Scientist: The target is an RNA-binding protein from Thermoprotei.

Target sequence: MSTMWMGEENTMQKKSRKVKEAIQGKAHVNIGKQGITENVIREIERRLDDEEVIKVRVLRSFKRASGREIEDIAEEVAEKVNARVVDVRGNVFVLVKIKSRRK

Starting minibinder sequence: MSLEEKKRALRETFERTRREIFERFRRIRDSMRALGLDSLEQKIAIIDAERPFARAMRAIERIIRAIEAQ

Colleague: All structures and outcomes here are computed rather than measured, so every effect on binding is a prediction.

Scientist: What happens with binder Arg58 to Ala, in helix 2?

Colleague: It is far inferior by the score to the starting design, our template. Arg58 rests against target Glu76 and forms a salt bridge with Glu79, whereas alanine holds no lasting contact. This acidic patch probably favors a long, positive side chain.

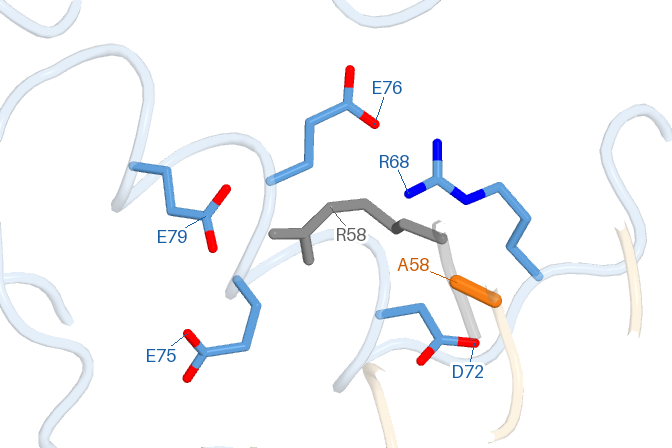
Arg58 to Ala, with the old side chain gray, the new one orange, and target residues including Glu76 and Glu79 blue. These views use one predicted model apiece and draw its polar contacts as dashes; some don't hold up in repeat predictions, and the text doesn't count them.

Scientist: And Arg33 to Asp, Leu40 to Phe and Ile47 to Ala together?

Colleague: That candidate underperforms badly in silico. Asp33 turns a like-charge encounter with target Arg89 into a salt bridge, and Phe40 touches more of the target, but Ala47 loses target Val86 and Asp87. The lost packing may outweigh the gains, though the edits aren't separated.

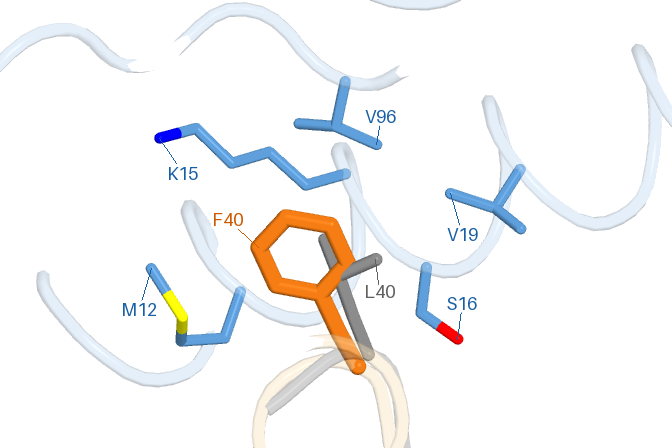
Leu40 to Phe near target Met12, Lys15 and Val19, with the old binder overlaid on the new pose.

Scientist: How about Arg18 to Ala in helix 1, with Leu40 to Gly in helix 2?

Colleague: By the score, it is far inferior. Ala18 gives up a hydrogen bond to the target's Gly67 backbone and a salt bridge to Asp72. Gly40 has no side chain to cover target Ser16 and Val19. Either loss could matter.

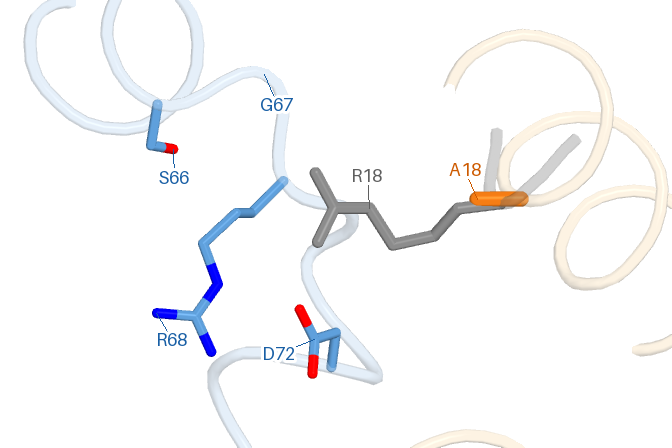
Arg18 to Ala beside target Gly67, Arg68 and Asp72.

Scientist: What does Glu50 to Asp do in helix 2?

Colleague: It underperforms severely in silico, and the binder can't be placed reliably. Glu50 only grazes target Glu71, so contacts don't explain this. Aspartate's poorer fit in helices might contribute.

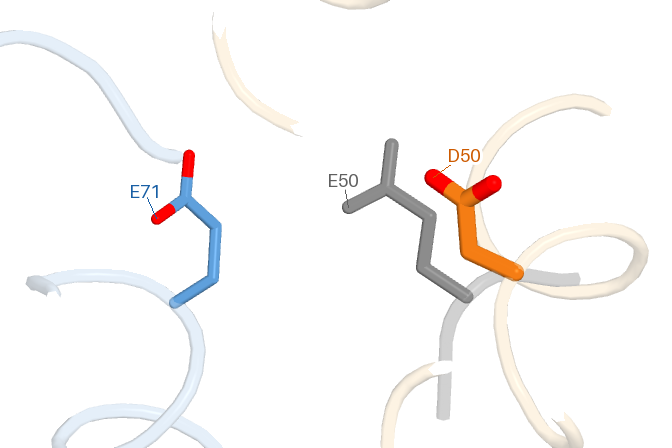
Glu50 to Asp near target Glu71, with the candidate overlaid on the template's pose.

Scientist: Suppose we combine Glu15 to Ala, Phe22 to Asn and Arg33 to Gly in helix 1?

Colleague: The result is far inferior by the score, again with uncertain placement. In the template, Glu15 brushes target Ser66, Phe22 lies against Glu69, Glu71 and Asp72, and Arg33 meets Arg89. Losing the ring or loosening the helix with glycine could be responsible.

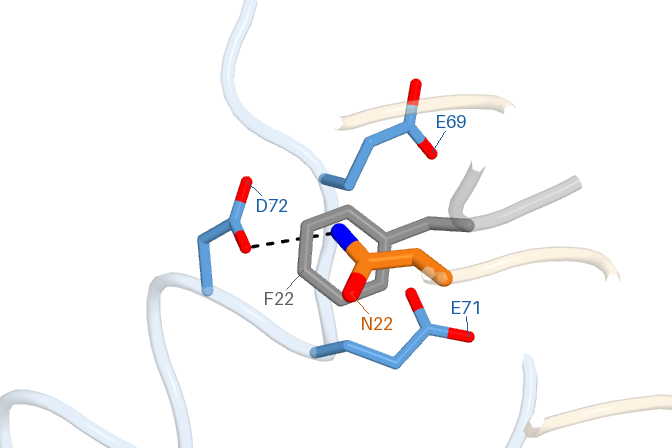
Phe22 to Asn with target Glu69, Glu71 and Asp72.

Scientist: What about Arg18 to Lys with Lys43 to Leu?

Colleague: It underperforms by a wide margin in silico, so the starting design remains the template. Lys18 keeps the hydrogen bond to target Gly67 but loses the Asp72 salt bridge. Leu43 removes a positive charge near target Arg89, yet hardly reaches Val86. Keeping a charge doesn't guarantee keeping its partner.

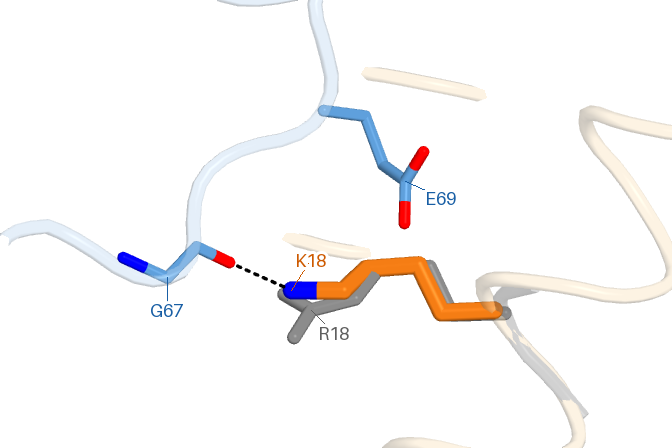
Arg18 to Lys near target Gly67 and Glu69, with the old binder overlaid on the new pose.

Scientist: And Ile47 to Tyr, in helix 2?

Colleague: That is superior by the score and becomes the template. Like isoleucine, tyrosine lies along the target strand at Val85, Val86 and Asp87, but it also reaches Val88 and hydrogen-bonds to its backbone. A ring with a polar tip seems to suit a strand offering both packing surface and backbone partners.

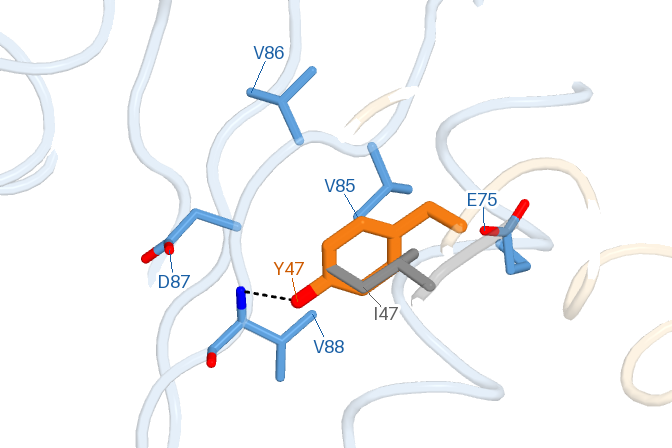
Ile47 to Tyr against target Val85 through Val88.

Scientist: From there, what of Arg18 to Ala with Tyr47 to Val?

Colleague: In silico, the pair underperforms heavily. Val47 retains only target Val85, losing the Val88 hydrogen bond, while Ala18 lets go of target Gly67, Arg68 and Asp72. Small residues at 47 appear too short, although Ala18 may share the blame.

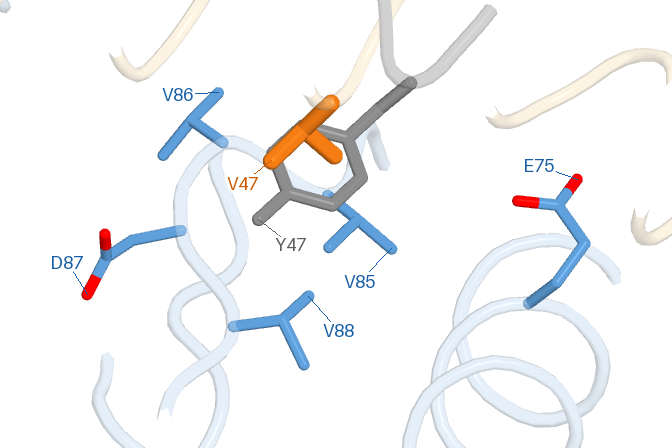
Tyr47 to Val against target Val85 through Val88.

Scientist: How does Phe22 to Leu fare?

Colleague: It is far inferior by the score. Leucine still meets target Glu69 and Glu71 but misses Asp72. That modest change hardly explains so large a drop; perhaps the broad ring covers the glutamates' carbon stems better.

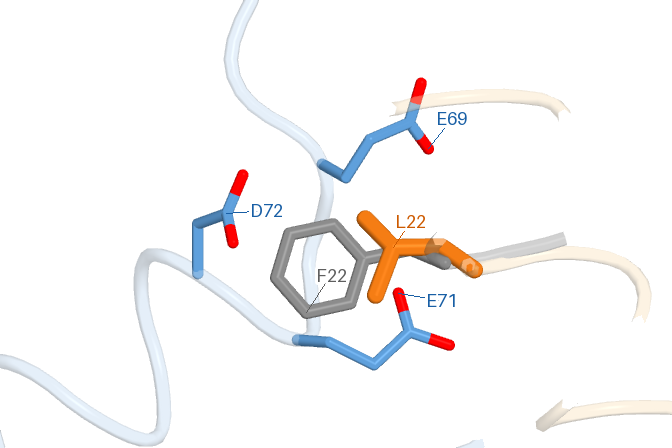
Phe22 to Leu beside target Glu69, Glu71 and Asp72.

Scientist: What about Glu41 to Pro, Ile44 to Met and Ala54 to Val, all in helix 2?

Colleague: This candidate outperforms the template in silico, and all three edits carry forward. Pro41 keeps the contact with target Met12, Met44 adds Val86 to Arg84, and Val54 adds Asp72 to Glu75. Fuller packing may help, and proline is often tolerated near a helix's start, but no single edit can take the credit.

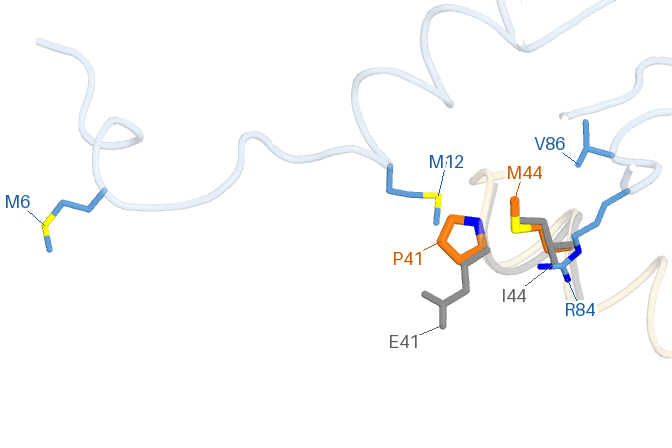
Ile44 to Met and Glu41 to Pro near target Met12, Arg84 and Val86.

Scientist: And Glu50 to Leu with Val54 to Ile?

Colleague: Together they are superior by the score, giving a new template. Leu50 settles against target Glu71, which Ile54 now reaches alongside Asp72 and Glu75. Binder Arg29 and Arg33 also gain hydrogen bonds to the target's Val88 backbone. Replacing negative charge with nonpolar bulk beside Glu71 plausibly helps.

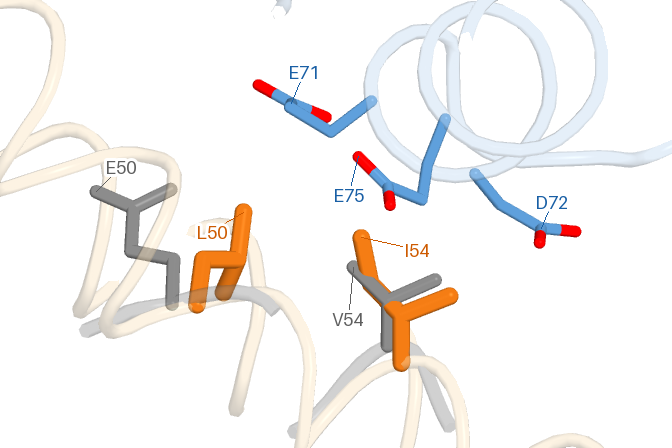
Val54 to Ile and Glu50 to Leu with target Glu71, Asp72 and Glu75.

Scientist: What does Lys43 to Met do?

Colleague: It comes out about level by the score, so the template stays. Methionine loses the salt bridge to target Asp87 and only skims Val86, but it also removes a like charge near Arg89. Those effects may cancel.

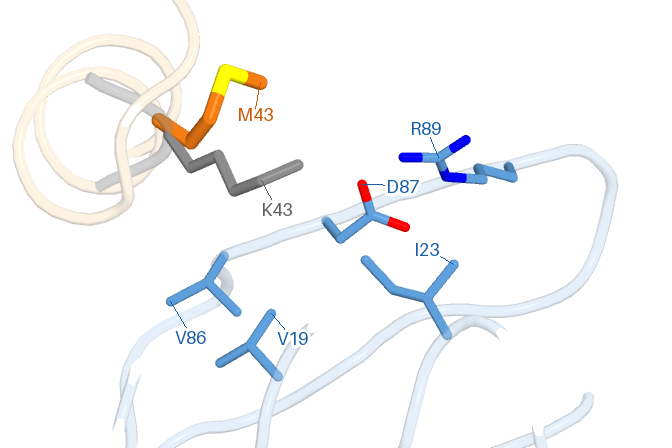
Lys43 to Met near target Val86, Asp87 and Arg89.

Scientist: How about Arg19 to Lys with Leu40 to Tyr?

Colleague: There is little difference in silico, and neither is kept. Either residue at 19 merely brushes target Glu69. Tyr40 covers the same target residues as leucine: Met12, Lys15, Ser16, Val19 and Val86. Leucine may already be large enough.

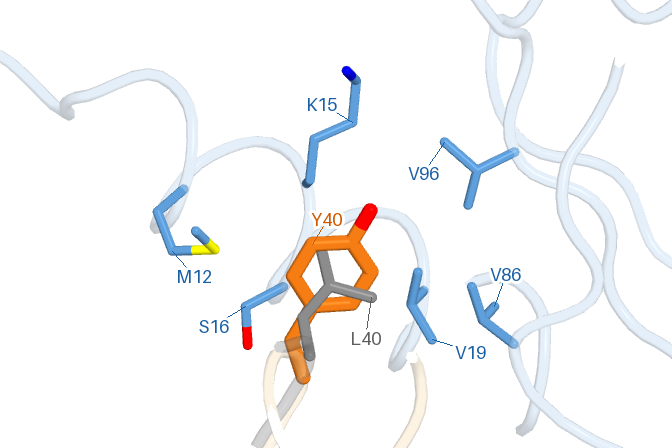
Leu40 to Tyr among target Met12, Lys15, Ser16, Val19 and Val86.

Scientist: And Arg26 to Ser, in helix 1?

Colleague: Serine is inferior by the score. Arginine forms salt bridges with target Glu69 and Glu71, while serine scarcely reaches Glu71. The lost charge pairing is the likely cost.

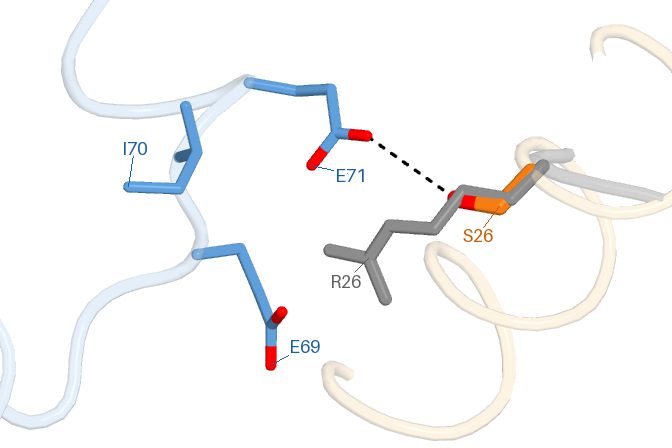
Arg26 to Ser beside target Glu69 and Glu71.

Scientist: What about Arg55 to Leu, in helix 2?

Colleague: It roughly ties in silico, and the template keeps arginine. The salt bridge to target Glu79 gives way to a faint contact. Binder Arg58 also pairs with Glu79, which may make this bridge dispensable.

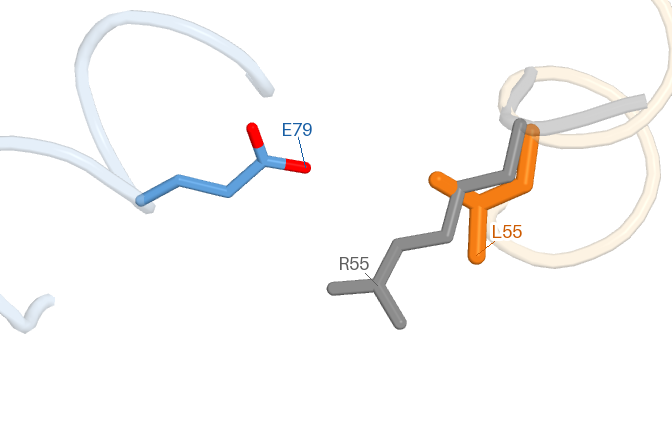
Arg55 to Leu near target Glu79.

Scientist: Suppose we combine Arg26 to Glu, Arg33 to Lys and Arg58 to Gln?

Colleague: That candidate underperforms the template in silico. Glu26 puts negative charge beside target Glu71 in place of salt bridges. Lys33 loses the links to target Asp87 and Val88. Gln58 hydrogen-bonds to target Asp72 but forfeits the salt bridges to Asp72 and Glu79. Poorer charge matching probably contributes, though each edit's share is unknown.

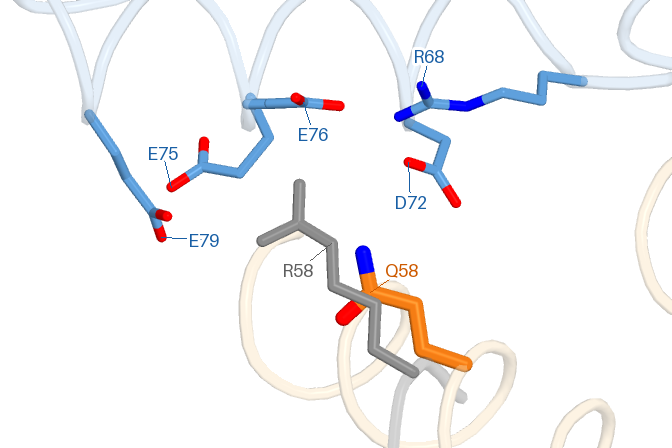
Arg58 to Gln with target residues including Asp72 and Glu79.

Scientist: Which design is best overall?

Colleague: The template carrying Pro41, Met44, Tyr47, Leu50 and Ile54. It is far superior to the start by the score, and its interface is predicted with confidence.

Its sequence: MSLEEKKRALRETFERTRREIFERFRRIRDSMRALGLDSLPQKMAIYDALRPFIRAMRAIERIIRAIEAQ

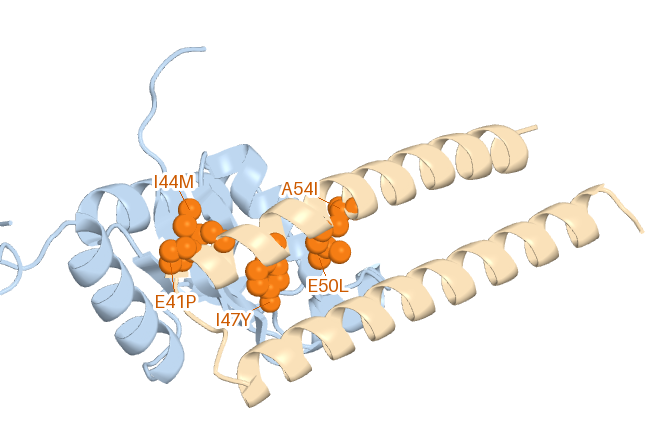
The whole final complex, with the target pale blue, the binder pale orange and side chains that differ from the start as orange spheres.

Scientist: So what does this target want from a binder?

Colleague: The predictions favor long, positive side chains facing the target's acidic stretch from Glu69 to Glu79, especially binder Arg26 and Arg58. They also favor an aromatic ring at binder position 22, and tyrosine at 47 to lie along the target strand and bond to Val88's backbone.

Nonpolar bulk at binder positions 44, 50 and 54 looks helpful, as does keeping Arg18, Arg33 and a sizable residue at 40, though that evidence comes from combined edits. Positions 19, 43 and 55 appear more tolerant. The predictions argue against stripping the charge from 26 or 58, shrinking 22 or 47, or placing aspartate at 50.